The target was a nucleoside phosphorylase domain-containing protein from Sulfolobaceae.

Target sequence: MLVLNEKIPEKVILVEEPEIADLISRYMKVVKTIRSRGYTIHIGLYNNSPVAISSHGVGGPSLALILEELIQNGAKVILRYGTAGAIECSNVGKYLIPLGVSHHTQSSLYQRIRGDIIPSLFPDLELAFGLYKFLKERRRNVIYGSIFQSDDFYAESHITNDDAIDMETGTLFLISRLKKVRAVSLVILANCKGKDWIDYESIYSADAPLILQYMSNIDLSE

Starting minibinder sequence: MSFSEDSEELLEAVRRFSRLIRRGDVSEEFRQLFEQMLKNIKNGRYTNAYIIKEYLEQILAEQ

Predicted structure:
Amino acid sequence: MLVLNEKIPEKVILVEEPEIADLISRYMKVVKTIRSRGYTIHIGLYNNSPVAISSHGVGGPSLALILEELIQNGAKVILRYGTAGAIECSNVGKYLIPLGVSHHTQSSLYQRIRGDIIPSLFPDLELAFGLYKFLKERRRNVIYGSIFQSDDFYAESHITNDDAIDMETGTLFLISRLKKVRAVSLVILANCKGKDWIDYESIYSADAPLILQYMSNIDLSE
Amino acid sequence: MSFSEDSEELLEAVRRFSRLIRRGDVSEEFRQLFEQMLKNIKNGRYTNAYIIKEYLEQILAEQ
Repeated sequence: MLVLNEKIPEKVILVEEPEIADLISRYMKVVKTIRSRGYTIHIGLYNNSPVAISSHGVGGPSLALILEELIQNGAKVILRYGTAGAIECSNVGKYLIPLGVSHHTQSSLYQRIRGDIIPSLFPDLELAFGLYKFLKERRRNVIYGSIFQSDDFYAESHITNDDAIDMETGTLFLISRLKKVRAVSLVILANCKGKDWIDYESIYSADAPLILQYMSNIDLSE
Repeated sequence: MSFSEDSEELLEAVRRFSRLIRRGDVSEEFRQLFEQMLKNIKNGRYTNAYIIKEYLEQILAEQ
């Protein structure tokens, strides 16, 4: 293990950066904090339910490192709570739940699969539907769609039929399926081409309790 | 950590926490978390029970 030597709760929220992990942890009863190799992991309780918040850094390889260690230490249900760029600027400020992922043929994903196989990259259906309903019931603006996983933020193509671009969701879905754990991605559509980033930290601050509540509601006995 | 080692640590903690509850030496929060710890053990969720145990031990250490 490069980062973890700890028991991890079955339910894990992944965020991009340590500062967002810290922000969300303020709503938790934290038992332990790990800060190692640029990752931050908070292990604790929300509504008497064990949960961990972990940063995953930028890009598929960074997420792959920590996700593998989280799974080996007990994680079974993973929610990525992150950001993405909207393809259509009218969608900026909405949540997106990716139902499918596209990527380049020379993606970092091919470290785990043969280069002549096109992987099927999709979330746990029950998690995705449950999350969508939960957020809609609480009057959040959430859509379904597809996402393009880029490996290079500054070399992104504008030619895609996807609804958003991020750098991690495909890696989450691939590893989770290979390791037989459940995963869903939720992204704040934080910018689009030619537009400044919105204040996504305010969205995290306002909605962190909802995401924690959604995670605490998942019944693992079934 | 091995399954049998986790089970032994959890059982010892159950005995200890049960005694503290019977003596009235703990808060309502402690009692509620202990019930959740027991539910996780019953359902075979030993890692979850261990995390709750660690938090309960921190509460006791702060007293």

All structures and binding outcomes described here were computed, with no experimental measurements behind them.

Swapping in lysine for binder Tyr50 and phenylalanine for Tyr55 gave a weaker predicted binder than the starting design, which remained the baseline. Both positions lay in helix 3. Tyr50 had rested against target Lys7, whereas Lys50 found no lasting partner, and Phe55 kept the tyrosine's contacts with target Lys29, Val31 and Leu45. Elsewhere, binder Asp6 lost its salt bridge to target Lys7, and binder Asn48 its hydrogen bond to target Glu10. A positive charge near Lys7 may have been unfavorable, but its effect could not be separated from removal of the Tyr55 hydroxyl.

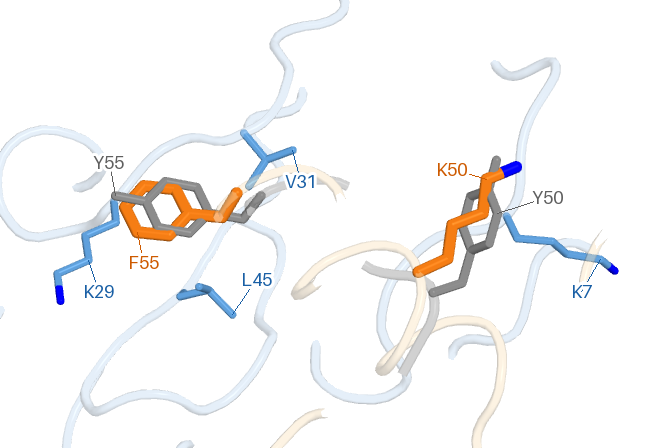
Lysine in place of Tyr50 and phenylalanine in place of Tyr55, with old side chains gray, new ones orange, and target Lys7, Lys29, Val31 and Leu45 blue. Dashes in these pictures mark polar contacts in a single prediction; only those that persist from model to model count as bonds in the text.

Serine in place of binder Met1 seemed not to matter for predicted binding. The N-terminal methionine had leaned on target Lys7, while the small, polar serine made no persistent contact. That packing appeared dispensable, as is common at a flexible chain end. The baseline was unchanged.

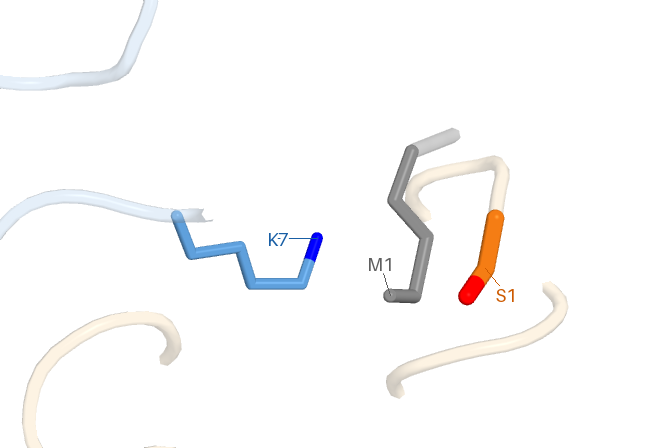
Serine in place of Met1, beside target Lys7.

Valine in place of both binder Asn48 and Ile52 greatly weakened the predicted interaction. In the baseline, these helix 3 residues flanked target Pro50, and Asn48 also lay against target Glu10 and hydrogen-bonded to it. The variant could not be placed reliably on the target, so its contacts were unknown. Valine has no side-chain hydrogen-bonding group and a shorter reach than isoleucine, and either difference could have mattered. Neither substitution was kept.

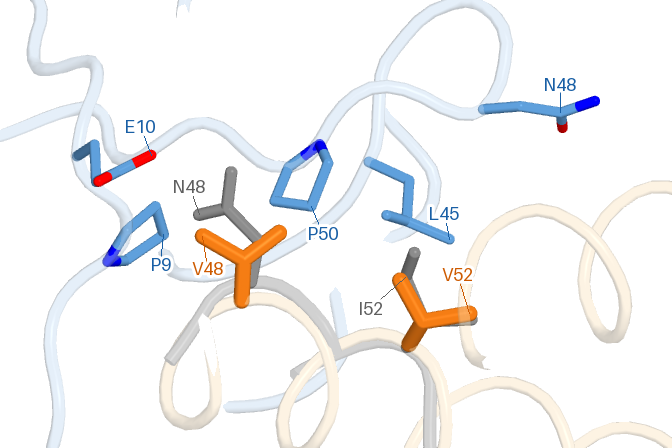
Valine in place of binder Asn48 and Ile52, with target Pro9, Glu10, Leu45, Asn48 and Pro50.

A variant with arginine in place of binder Asn48 and tryptophan in place of Tyr55 was set against the baseline, and its computed binding was far inferior. No dependable arrangement of the complex emerged. The larger side chains may not have fitted where Asn48 had met target Glu10 and Pro50, or where Tyr55 had covered target Lys29, Val31 and Leu45. Any attraction between arginine and Glu10 was evidently insufficient, and the variant was dropped.

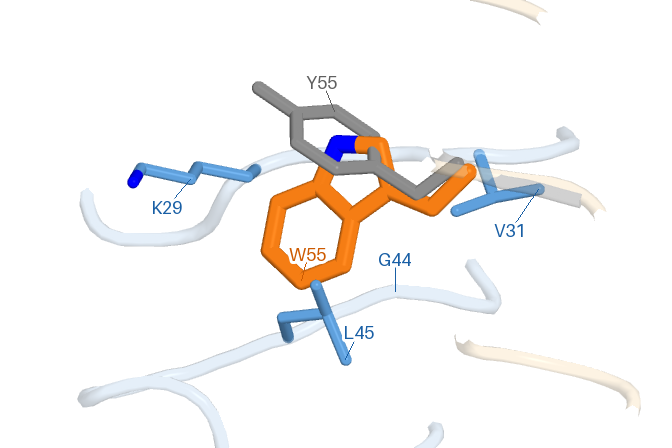
Tryptophan in place of Tyr55, overlaid on the baseline pose, with target Lys29, Val31, Gly44 and Leu45.

With methionine in place of Tyr50 and arginine in place of Glu54, the binder ranked alongside the baseline in predicted binding. Glu54, in helix 3, had only grazed target Val31, whereas Arg54 packed against it and formed a salt bridge with target Glu6. Met50, however, did not maintain the tyrosine's contact with target Lys7, and the salt bridge from binder Asp6 to that lysine disappeared. Gains and losses may have cancelled, or each may have been small. The baseline stood.

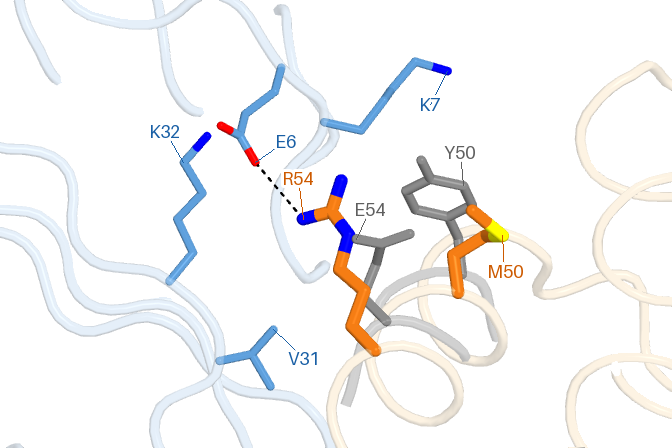
Methionine in place of Tyr50 and arginine in place of Glu54, with target Glu6, Lys7, Val31 and Lys32.

Modelled binding strength with aspartate in place of binder Glu29 seemed lower than for the baseline. Glu29 had reached from helix 2 to form a salt bridge with target Lys29, but Asp29 held no stable contact. Because aspartate has the same charge and is one methylene shorter, this single substitution suggested that the pairing depended on side-chain length. Glutamate was retained.

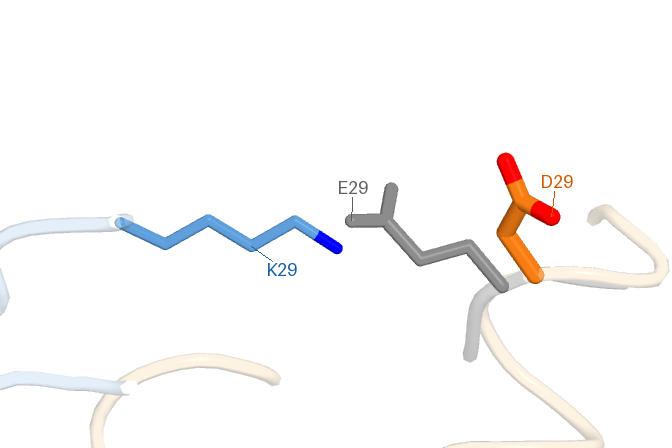
Aspartate in place of binder Glu29, near target Lys29.

Introducing tryptophan in place of binder Glu29 and glutamine in place of Ile51 left a much weaker predicted binder, with no well-defined position on the target. Ile51 had projected from helix 3 into a largely nonpolar patch formed by target Pro9, Ile43 and Pro50, together with Lys7. Burying an amide there would probably be costly, and tryptophan could not replace the salt bridge to target Lys29. Either substitution could have contributed, and both were discarded.

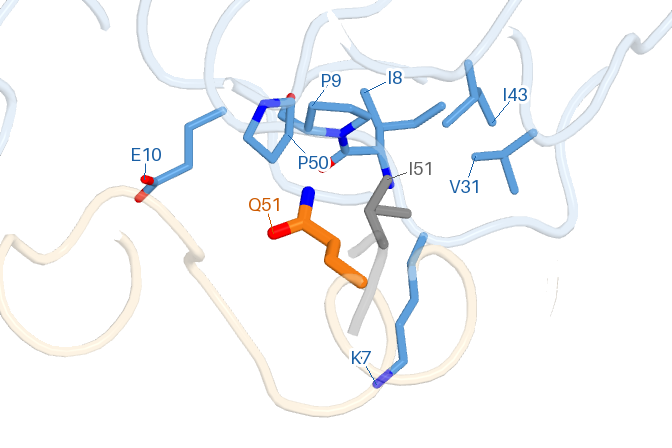
Glutamine in place of Ile51, overlaid on the baseline pose, with target residues including Lys7, Pro9, Ile43 and Pro50.

Arginine in place of binder Gln32, methionine in place of Gln36 and glutamate in place of Ile51 together seemed to hurt predicted binding severely. The binding mode became uncertain, and the variant was not kept. The two helix 2 glutamines had merely brushed target Asn48, whereas Ile51 had occupied the nonpolar patch. Stripping water from a carboxylate at that site was the most plausible penalty, although the glutamate was never tested alone.

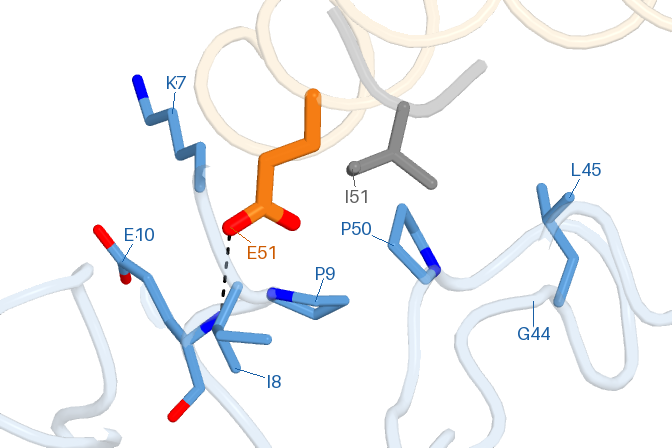
Glutamate in place of Ile51, with target residues including Pro9, Glu10, Leu45 and Pro50.

The combination of leucine in place of binder Glu29, methionine in place of Asn48 and phenylalanine in place of Glu54 sharply weakened the computed interaction. The modelled complex was too uncertain for new contacts to be assigned. These hydrophobic side chains could supply neither the former salt bridge to target Lys29 nor the hydrogen bond to target Glu10, and phenylalanine added bulk near target Val31. Loss of the polar pairings was a reasonable but unproven explanation. The starting design remained the baseline.

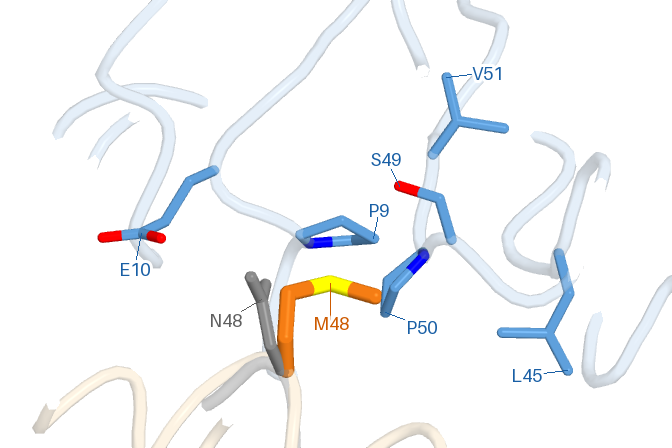
Methionine in place of binder Asn48, overlaid on the baseline pose, with target residues including Pro9, Glu10, Leu45 and Pro50.

When a variant with serine in place of binder Met1 and lysine in place of Arg45 was compared with the baseline, its predicted binding was superior. Ser1 only skimmed target Lys7. Lys45, in the loop before helix 3, preserved the salt bridge to target Glu10 but gave up the arginine's packing and backbone hydrogen bond with target Leu220. Binder Asp6 and Tyr50 also lost their respective salt bridge and packing with target Lys7, and binder Asn48 its hydrogen bond to Glu10. These losses did not explain the improvement. Since Ser1 alone had been neutral, the gain presumably came from Lys45 or from the combination, and both entered the new baseline.

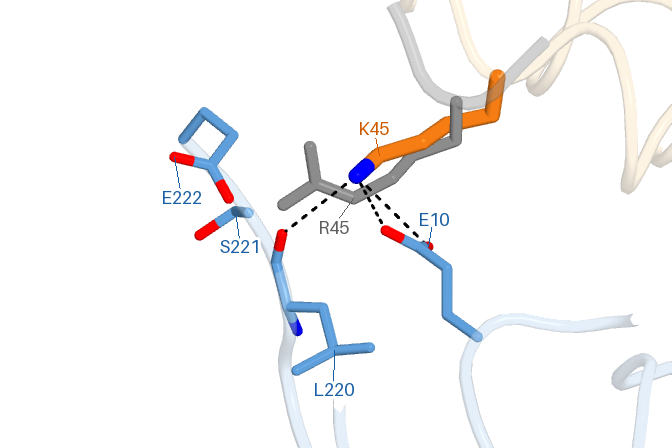
Lysine in place of Arg45, with target Glu10, Leu220, Ser221 and Glu222.

With asparagine in place of Thr47, the binder ranked above the baseline in predicted binding. Thr47, in helix 3, had packed against target Lys7. Asn47 did the same and added hydrogen bonds to the backbone of target Ile8 and Asn73. The salt bridge from binder Asp6 to target Lys7 returned, as did the packing of binder Tyr50 on that lysine. The amide reaches farther than the threonine hydroxyl and offers separate donor and acceptor groups, which probably suited this exposed main chain. Asn47 was carried forward.

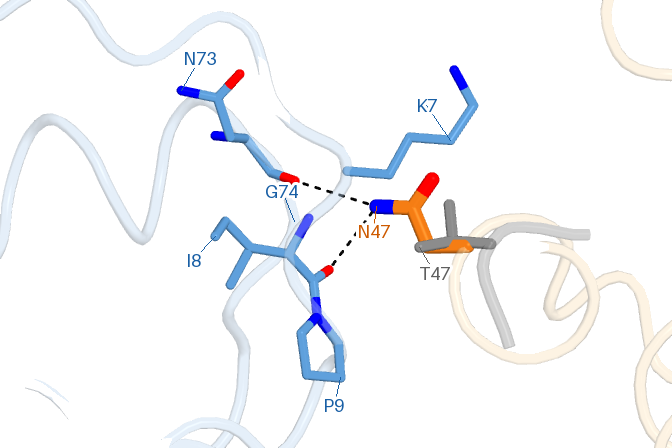
Asparagine in place of Thr47, with target Lys7, Ile8, Pro9, Asn73 and Gly74.

For the variant with alanine in place of binder Leu33 and Gln36 and glutamine in place of Ile59, computed binding strength seemed higher than for the baseline. In helix 2, Leu33 had pressed against target Asn48, while Ala33 scarcely reached it, and position 36 remained in marginal contact with the same residue. Position 59, in helix 3, had no consistent target contact before or after, although neighboring binder Gln58 gained packing against target Val31. Smaller side chains on helix 2 may have let helix 3 settle more closely, but no single substitution could be credited. All three joined the baseline.

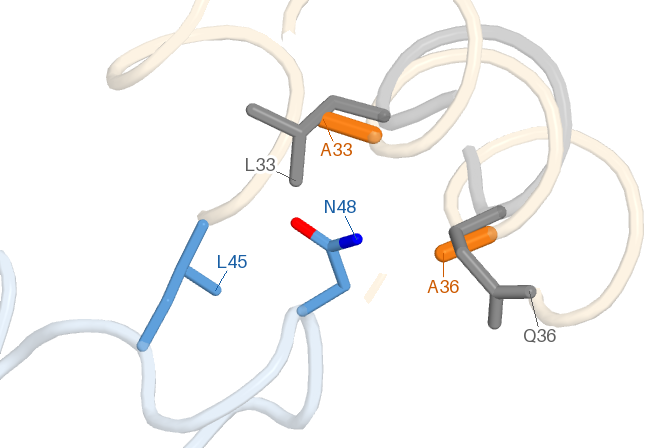
Alanine in place of Leu33 and Gln36, with target Leu45 and Asn48.

Putting arginine in place of binder Lys45, leucine in place of Tyr50 and valine in place of Ile51 produced a stronger predicted binder. By this stage, Lys45 had lain against target Glu10 and Leu220 and formed the Glu10 salt bridge. Arg45 kept these contacts and restored the hydrogen bond to the Leu220 backbone. Ile51 had been touching target Pro9 and Ile43, and Val51 reached Gly44 and Pro50 as well, while Leu50 largely withdrew from target Lys7. Binder Asn48 and Glu54 gained packing against target Glu10 and Val31, respectively. The smaller, still hydrophobic valine may have seated helix 3 more snugly, although the individual contributions were unresolved. This variant became the baseline.

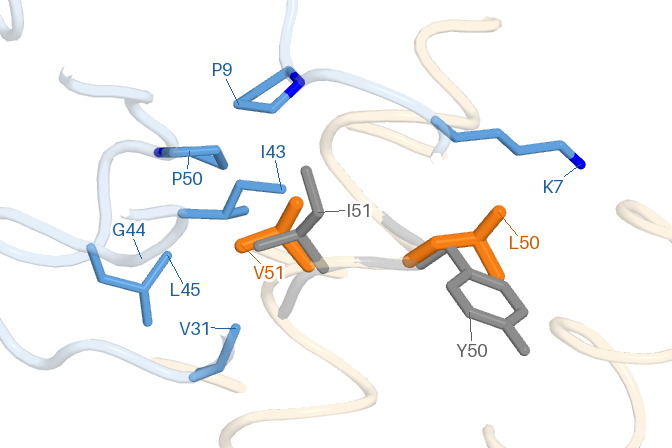
Leucine in place of Tyr50 and valine in place of Ile51, with target residues including Lys7, Pro9, Ile43, Gly44 and Pro50.

Tyrosine in place of binder Asn40 appeared to make little difference to predicted binding. Asn40, in helix 2, had not engaged the target steadily, whereas the aromatic ring rested on target Pro50. Binder Asn48 also gained a hydrogen bond to target Glu10, and binder Val51 and Ile52 came against target Leu45. The contacts did not explain why these additions brought no clear benefit, and the substitution was not adopted.

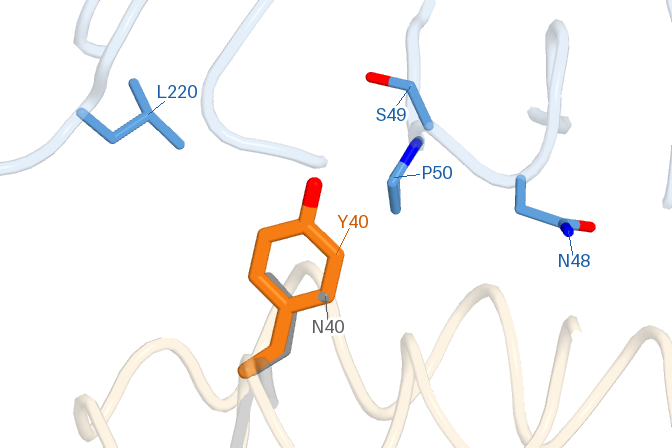
Tyrosine in place of Asn40, with target Asn48, Ser49, Pro50 and Leu220.

Tyrosine in place of binder Gln32, combined with valine in place of both Arg45 and Asn47, greatly weakened the modelled interaction and left no trustworthy placement on the target. Gln32 had been peripheral, lightly touching target Asn48. Valine, however, could reproduce neither the polar bonds of Arg45 to target Glu10 and Leu220 nor those of Asn47 to the backbone of target Ile8 and Asn73. Their joint removal probably caused the decline, though an effect of Tyr32 could not be excluded. The baseline was retained.

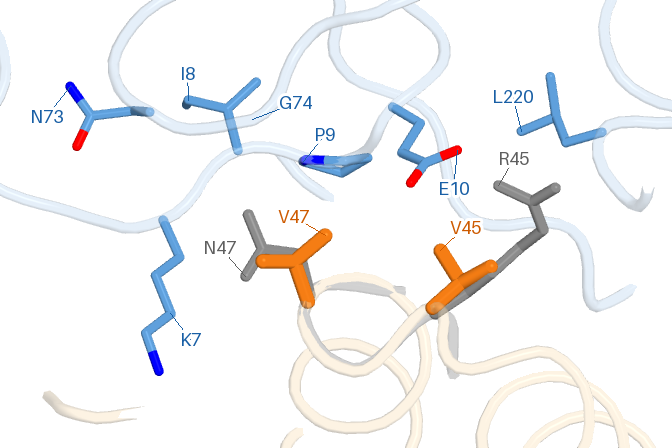
Valine in place of Arg45 and Asn47, with target residues including Ile8, Glu10, Asn73 and Leu220.

The best design overall carried Ser1, Ala33, Ala36, Asn47, Leu50, Val51 and Gln59, with position 45 returned to its original arginine. Its predicted binding was far better than that of the starting design, and its interface was modelled with confidence.

Final minibinder sequence: SSFSEDSEELLEAVRRFSRLIRRGDVSEEFRQAFEAMLKNIKNGRYNNALVIKEYLEQQLAEQ

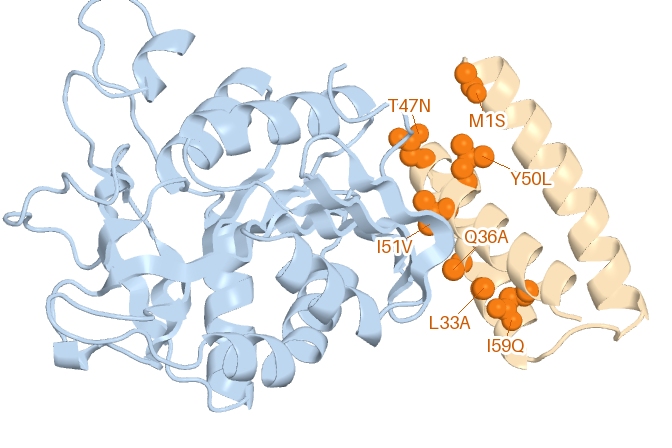
The final complex, with the target pale blue, the binder pale orange and side chains that differ from the start shown as orange spheres.

Taken together, the predictions favored an interface carried by binder helix 3, with a compact hydrophobic center. Valine at position 51 fitted against target Pro9, Ile43, Gly44 and Pro50, supported by binder Ile52 on target Pro50 and the ring of binder Tyr55 across target Lys29, Val31 and Leu45. Around this center, the favored design used amides to bond to the target's main chain: binder Asn47 to Ile8 and Asn73, binder Asn48 to Glu10, and binder Gln58 to Val31. Complementary charges completed the site, with binder Asp6 facing target Lys7, a glutamate at position 29 long enough to reach target Lys29, and arginine or lysine at position 45 facing target Glu10. Alanine sufficed at binder positions 33 and 36, and close packing from positions 1, 40 and 50 was not required.

The predictions disfavored shortening binder Glu29. They also went strongly against every variant that placed a polar or charged residue at position 51, replaced binder Asn48, or removed the polar groups at positions 45 and 47, although each of those results came from several substitutions made together.